Engineer: The surface this antibody Fv covers on an HMA domain-containing protein is mostly helical, with a hydrophobic patch beside many acidic side chains.

The target sequence is: METKELKFKTNINCSGCVSKVKPFLDKLEGLEAWEVDTENPDKVLSVKISQATDEEIIDTIEEVGFEAELIKE

The starting Fv is: VH: QVQLVQSGAEVKKPGSSVKVSCKASGYTDKFTSFSWVRQAPGQGLEYLGYILMLISAANYNEKFKGRVTITADKSTSTAYMELSSLRSEDTAVYYCARSDIHYRSKPSNAVWGQGTMVTVSS VL: DVVMTQSPLSLPVTLGQPASISCRSSQSPLESFGWRRLNWFQQRPGQSPRRLIYKSSKRISGVPDRFSGSGSGTDFTLKISRVEAEDVGVYYCMQRLQGTRTFGQGTKLEIK

Analyst: All structures and binding effects here are computed, and none is measured. Numbering is sequential along each chain. At the start, heavy-chain Phe31, Leu52, Leu54 and Ile55 gather around target Phe24, while basic residues from both chains pair with the target's acids.

Engineer: True or false: heavy-chain R104H + light-chain R36H strengthens binding.

Analyst: False; predicted binding gets much weaker. Heavy-chain Arg104 forms a salt bridge with target Glu56, and light-chain Arg36 with target Asp59 and Glu62. Histidine, shorter and mostly neutral, probably cannot replace them, though the variant has no reliable pose to inspect. The starting design stays the parent.

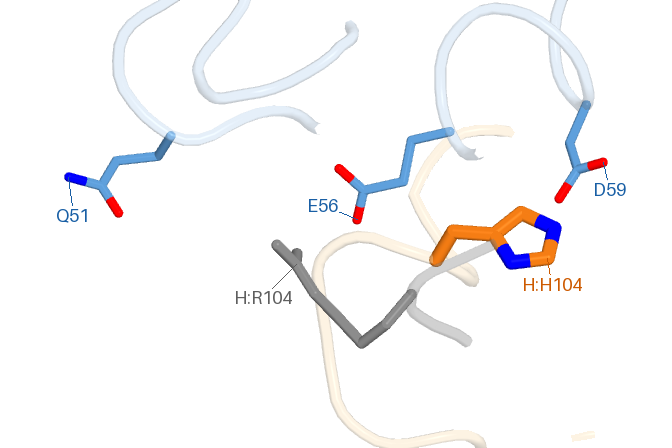
Heavy-chain R104H near target Glu56 and Asp59, with the old side chain gray, the new one orange and target residues blue. These views use one predicted model apiece and draw its polar contacts as dashes; the text counts only contacts that most of the models share.

Engineer: Would heavy-chain L54T + R104N bind weaker than the parent, or stronger?

Analyst: Far weaker, the prediction says. Leu54 rests against target Pro23, Phe24 and Lys27. Threonine offers less hydrophobic surface, and asparagine lacks Arg104's charge for target Glu56. Either could matter, but the variant cannot be placed with confidence.

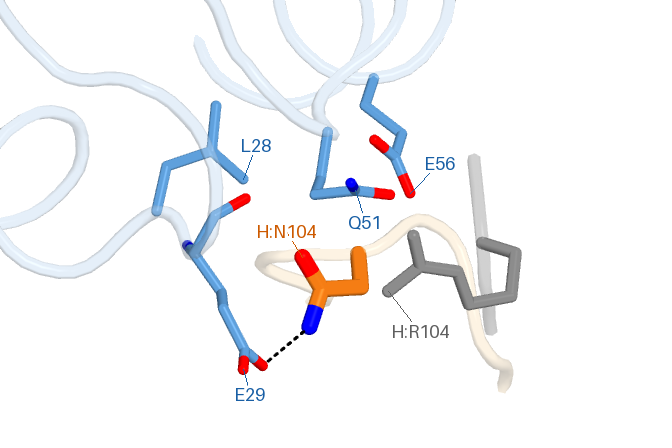
Heavy-chain R104N near target Glu29 and Glu56.

Engineer: Is light-chain F33Y + R36D an improvement?

Analyst: No, a large predicted regression, with no dependable pose. Phe33 lies along target Glu67, Ala68 and Glu69, and tyrosine adds only a hydroxyl. Asp36 reverses a charge facing target Asp59 and Glu62, so repulsion is a plausible cause, though neither edit is isolated.

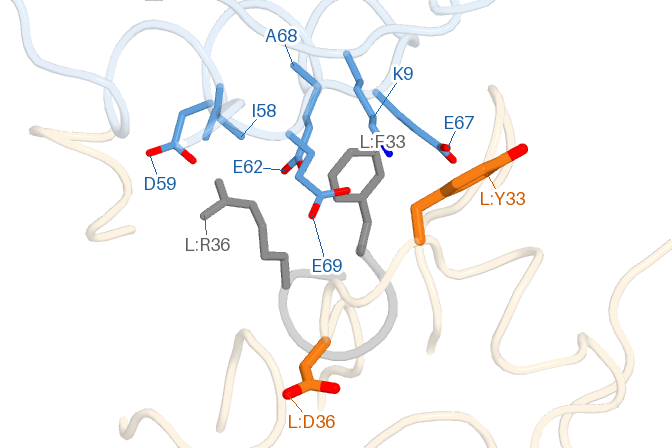
Light-chain F33Y + R36D, laid onto the parent's pose, near target Asp59, Glu62, Glu67 and Glu69.

Engineer: Does heavy-chain F31Y + light-chain F33V reduce binding?

Analyst: No, it increases predicted binding, and this variant becomes the parent. Heavy-chain Tyr31 keeps the contact with target Phe24 and also reaches Lys27, whose long side chain suits an aromatic neighbor. Light-chain Val33 gives up phenylalanine's contacts. Heavy-chain Ser33 also loses its hydrogen bond to target Glu63, and light-chain Arg96 its packing against target Glu62. The contacts do not settle which edit helps.

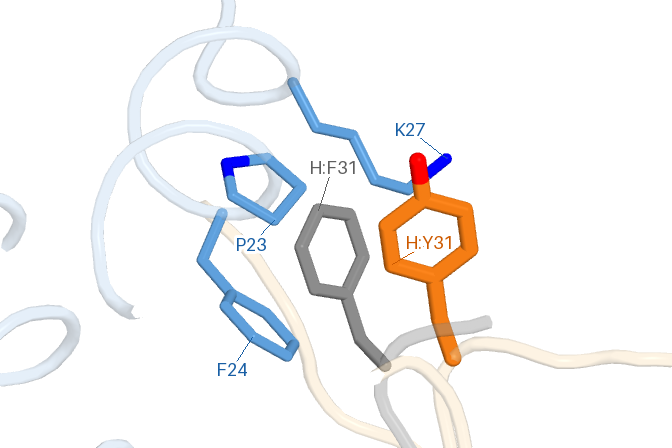
Heavy-chain F31Y near target Pro23, Phe24 and Lys27, with the old binder laid onto the new pose.

Engineer: True or false: heavy-chain Y31D + Y50D + light-chain R37K strengthens binding.

Analyst: False; computed binding is essentially unchanged, so the parent stays. Heavy-chain Asp31 trades aromatic packing for a salt bridge with target Lys27, while heavy-chain Asp50 loses the hydrogen bond to target Glu63's backbone. Light-chain Lys37 pairs with target Glu67, whereas the parent's arginine pairs with Glu62. Elsewhere, heavy-chain Asn59 gains a hydrogen bond to target Lys20 and light-chain Arg101 loses its bridge to target Glu63. Gains and losses may cancel.

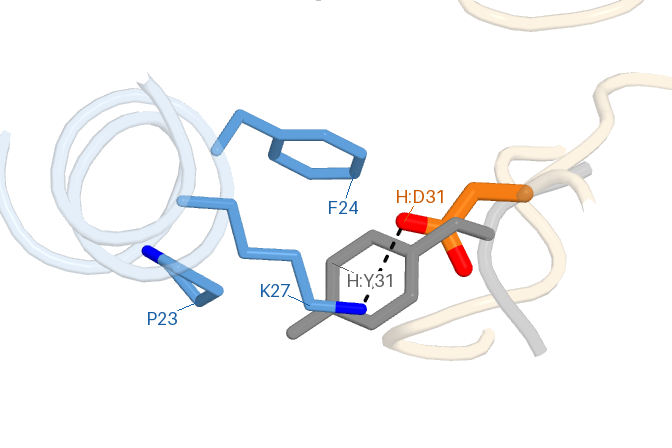
Heavy-chain Y31D near target Phe24 and Lys27.

Engineer: Would heavy-chain Y50R + Y103K bind weaker or stronger?

Analyst: Weaker, by the prediction. Arg50 preserves the hydrogen bond to target Glu63's backbone. But where Tyr103 leans on target Leu28, Lys103 only grazes the like-charged target Lys27, and heavy-chain Ile55 leaves target Phe24. Lost hydrophobic packing may be the cost.

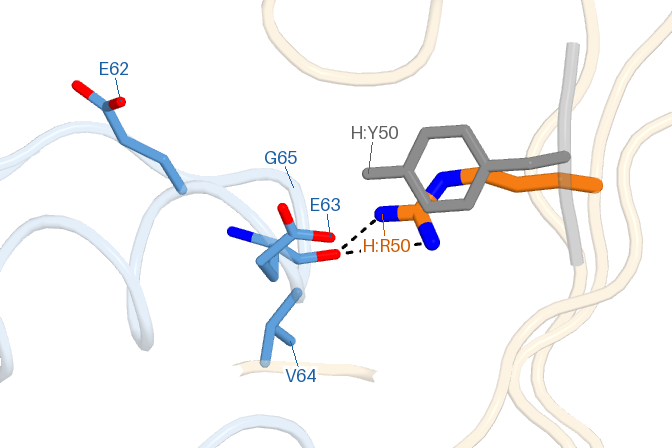
Heavy-chain Y50R near target Glu63, Val64 and Gly65.

Engineer: Does heavy-chain T32V + S105Y + light-chain R101W improve binding?

Analyst: No; modelled binding is neither better nor worse. Heavy-chain Tyr105 settles against target Glu55, Glu56 and Asp59, which serine only brushes, and light-chain Gln98 gains contact with target Glu67. That may offset light-chain Trp101 losing arginine's salt bridge to target Glu63. Heavy-chain position 32 has no lasting contact either way.

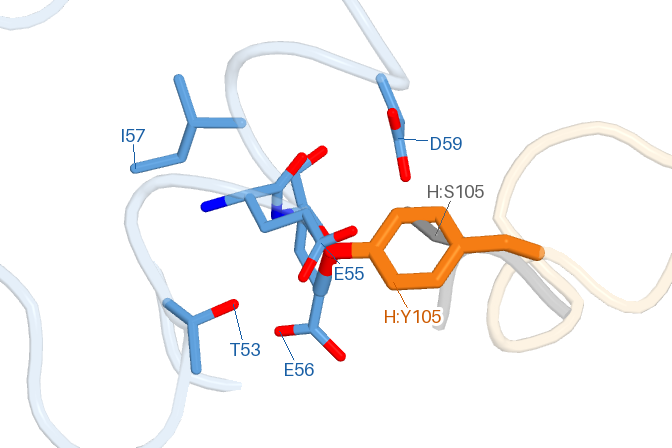
Heavy-chain S105Y near target Glu55, Glu56 and Asp59.

Engineer: Does heavy-chain S108G + A110I + light-chain S56A reduce binding?

Analyst: No, predicted binding increases greatly, and this is the new parent. None of these positions holds a target contact before or after. Instead, heavy-chain His102 now nestles against target Asp59 and Thr60, hydrogen bonding to Thr60's side chain and backbone, while heavy-chain Tyr103 leaves target Leu28. A flexible glycine and a bulkier isoleucine might reshape CDR-H3, but that is inference, and no single edit can take the credit.

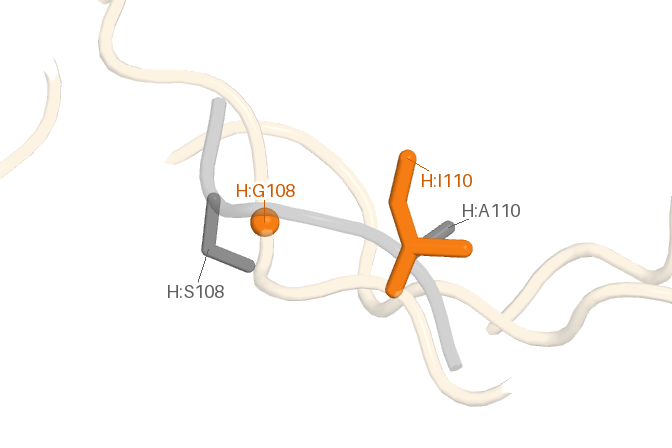
Heavy-chain S108G + A110I, with no target residue close enough to draw.

Engineer: True or false: heavy-chain N59H + S105N + light-chain K55Y strengthens binding.

Analyst: False; it is expected to get far weaker. Heavy-chain His59 keeps the hydrogen bond to target Val64's backbone, but heavy-chain Asn105 loses serine's bond to target Asp59. Light-chain Tyr55 still touches target Glu55, without lysine's salt bridges to Glu55 and Asp59. Heavy-chain His102 also loses its new contacts, so the damage may be spread across this polar network.

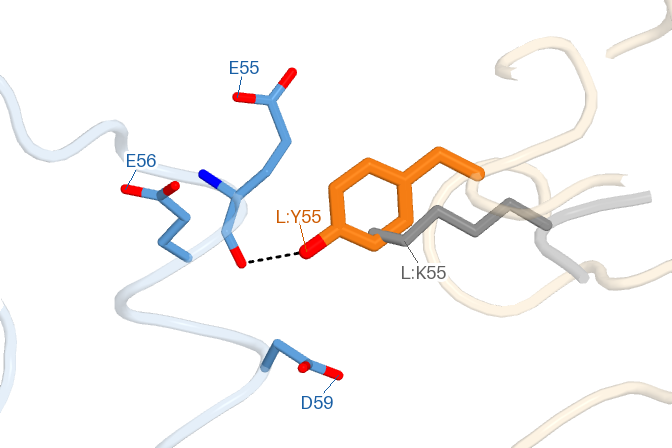
Light-chain K55Y near target Glu55, Glu56 and Asp59.

Engineer: Would heavy-chain A57D + N109E bind weaker than the parent, or stronger?

Analyst: Weaker, as modelled. Asp57 adds a salt bridge to alanine's contact with target Lys20, and position 109 stays off the target. However, heavy-chain Tyr50 shifts its hydrogen bond from the backbone of target Glu63 to that of Val64, heavy-chain Asn59 loses its bond there, and heavy-chain His102 leaves target Asp59. The added charge pairing apparently does not repay the disturbance.

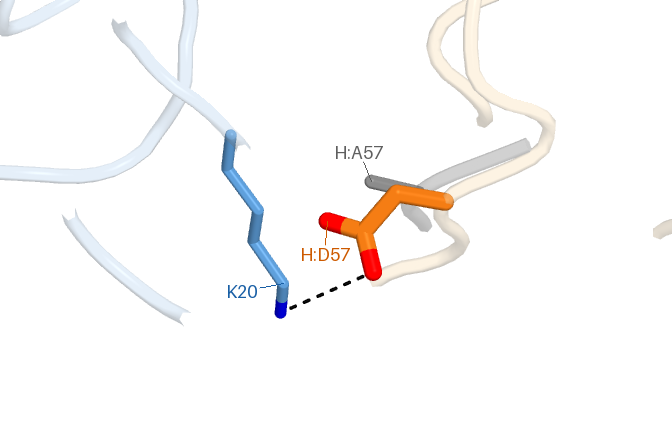
Heavy-chain A57D near target Lys20.

Engineer: Is heavy-chain S105Y + light-chain K58R an improvement?

Analyst: No, a steep predicted regression. Light-chain Arg58 gains a salt bridge with target Glu55, but heavy-chain Tyr105 loses serine's contacts with target Glu55 and Asp59, and heavy-chain His102 lets go of target Asp59 and Thr60. Tyrosine is tolerated in the earlier variant, so perhaps it fits the present loop arrangement less well.

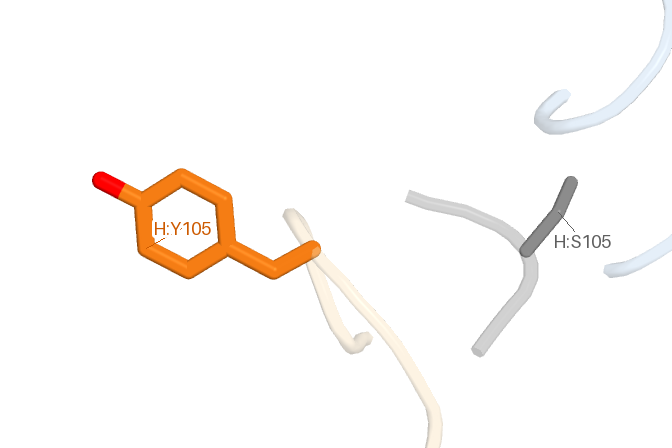
Heavy-chain S105Y, with the old binder laid onto the new pose and no target residue close enough to draw.

Engineer: Does heavy-chain I101R + S105R + light-chain G99H reduce binding?

Analyst: Yes, computed binding drops sharply. Heavy-chain Ile101 sits against target Phe24, Lys27 and Glu63; arginine instead bonds to target Thr60 and pairs with Glu63. Heavy-chain Arg105 loses serine's contacts, while light-chain His99 meets target Gly65 more fully than glycine does. Heavy-chain His102 loses its bonds to target Thr60, and heavy-chain Lys30 nears the like-charged target Lys27. Extra positive charge seems no substitute for fit, even on an acidic surface.

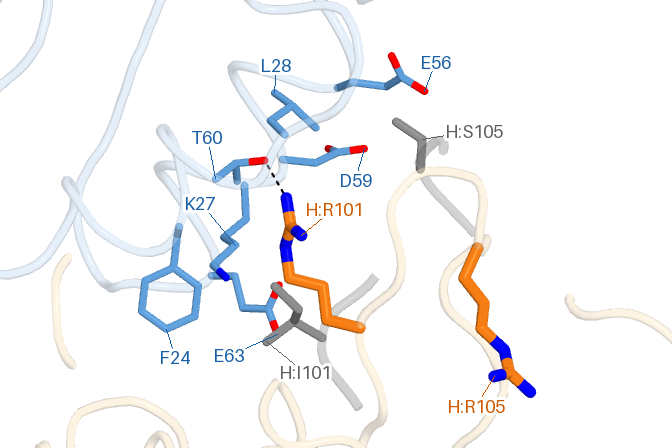
Heavy-chain I101R + S105R near target Phe24, Asp59, Thr60 and Glu63.

Engineer: True or false: heavy-chain Y31F + Y103K + light-chain R96K strengthens binding.

Analyst: False; predicted binding weakens greatly. Heavy-chain Phe31 retains tyrosine's contacts with target Phe24 and Lys27, and light-chain Lys96 turns a glancing contact into a salt bridge with target Glu63. The likelier costs are heavy-chain Lys103 losing tyrosine's hydrogen bond to target Glu29 and heavy-chain His102 leaving target Asp59 and Thr60.

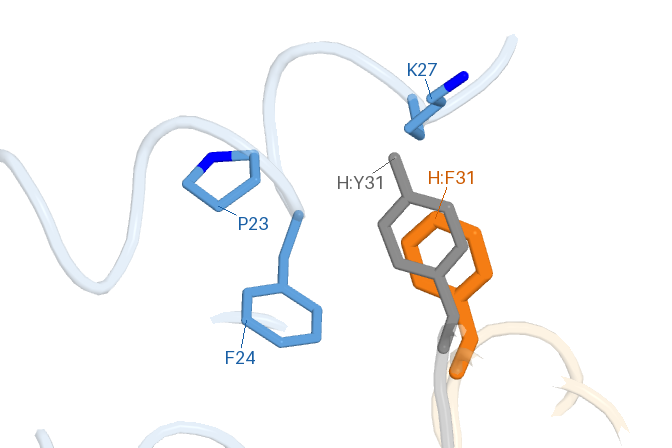
Heavy-chain Y31F near target Pro23, Phe24 and Lys27.

Engineer: Would heavy-chain Y103A + S105Y + N109E bind weaker or stronger?

Analyst: Much weaker, by the prediction. Ala103 has no hydroxyl for target Glu29, Tyr105 loses serine's hold on target Glu55 and Asp59, and position 109 still finds no partner. Heavy-chain His102 loses its packing against target Asp59 and its bond to Thr60's backbone, again suggesting a displaced loop.

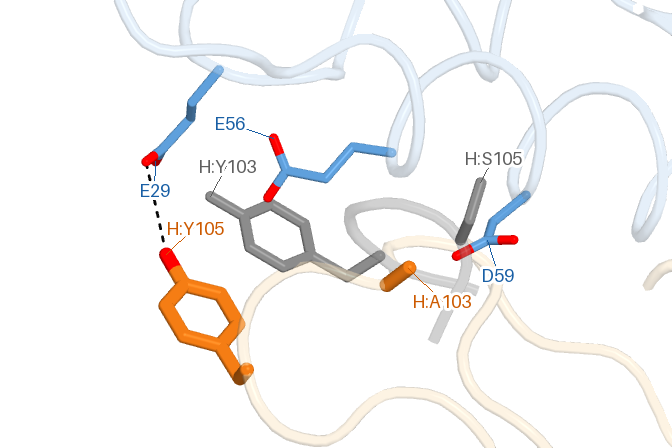
Heavy-chain S105Y + Y103A near target Glu29, Glu56 and Asp59, with the old binder laid onto the new pose.

Engineer: Does light-chain L30S + K58R + L97V improve binding?

Analyst: No; predicted binding is about level, and the parent stays. Positions 30 and 97 have no persistent target contact before or after. Arg58 again gains a salt bridge with target Glu55, without evident benefit. Its being tolerated here points toward heavy-chain S105Y as the trouble when those two are paired.

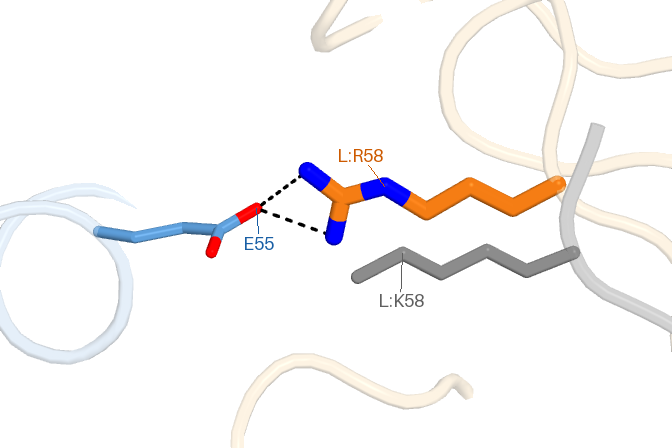
Light-chain K58R near target Glu55.

Engineer: Which design is best overall?

Analyst: The one carrying heavy-chain F31Y + S108G + A110I and light-chain F33V + S56A. It is predicted to bind far better than the start, with moderate confidence in the modelled interface.

Its sequence is: VH: QVQLVQSGAEVKKPGSSVKVSCKASGYTDKYTSFSWVRQAPGQGLEYLGYILMLISAANYNEKFKGRVTITADKSTSTAYMELSSLRSEDTAVYYCARSDIHYRSKPGNIVWGQGTMVTVSS VL: DVVMTQSPLSLPVTLGQPASISCRSSQSPLESVGWRRLNWFQQRPGQSPRRLIYKASKRISGVPDRFSGSGSGTDFTLKISRVEAEDVGVYYCMQRLQGTRTFGQGTKLEIK

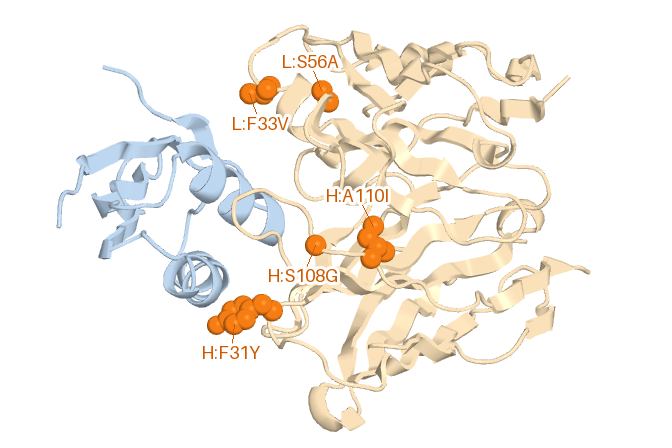
The whole final complex, with the target pale blue, the binder pale orange and side chains that differ from the start as orange spheres.

Engineer: So what does this target want from a binder?

Analyst: The predictions favor aromatic and aliphatic cover around target Phe24, from heavy-chain Tyr31, Leu52, Leu54, Ile55 and Ile101. They favor basic partners for the acids: heavy-chain Arg104 for target Glu29 and Glu56, light-chain Lys55 for target Glu55 and Asp59, and light-chain Arg37 for target Glu62. Both variants replacing light-chain Arg36 also fare badly, though each carries another edit.

They also favor well-placed hydrogen bonding side chains, especially heavy-chain His102 at target Thr60, with heavy-chain Tyr103 at target Glu29 and the small heavy-chain Ser105 at target Asp59. Once the histidine's bonds form, every large predicted drop comes with losing some or all of them.

They disfavor removing established salt bridges, enlarging heavy-chain Ser105 in the final loop, and adding charge pairs at the expense of existing packing and hydrogen bonds. Residues away from the target deserve attention too, since the largest predicted gain comes from edits that make no steady contact with it.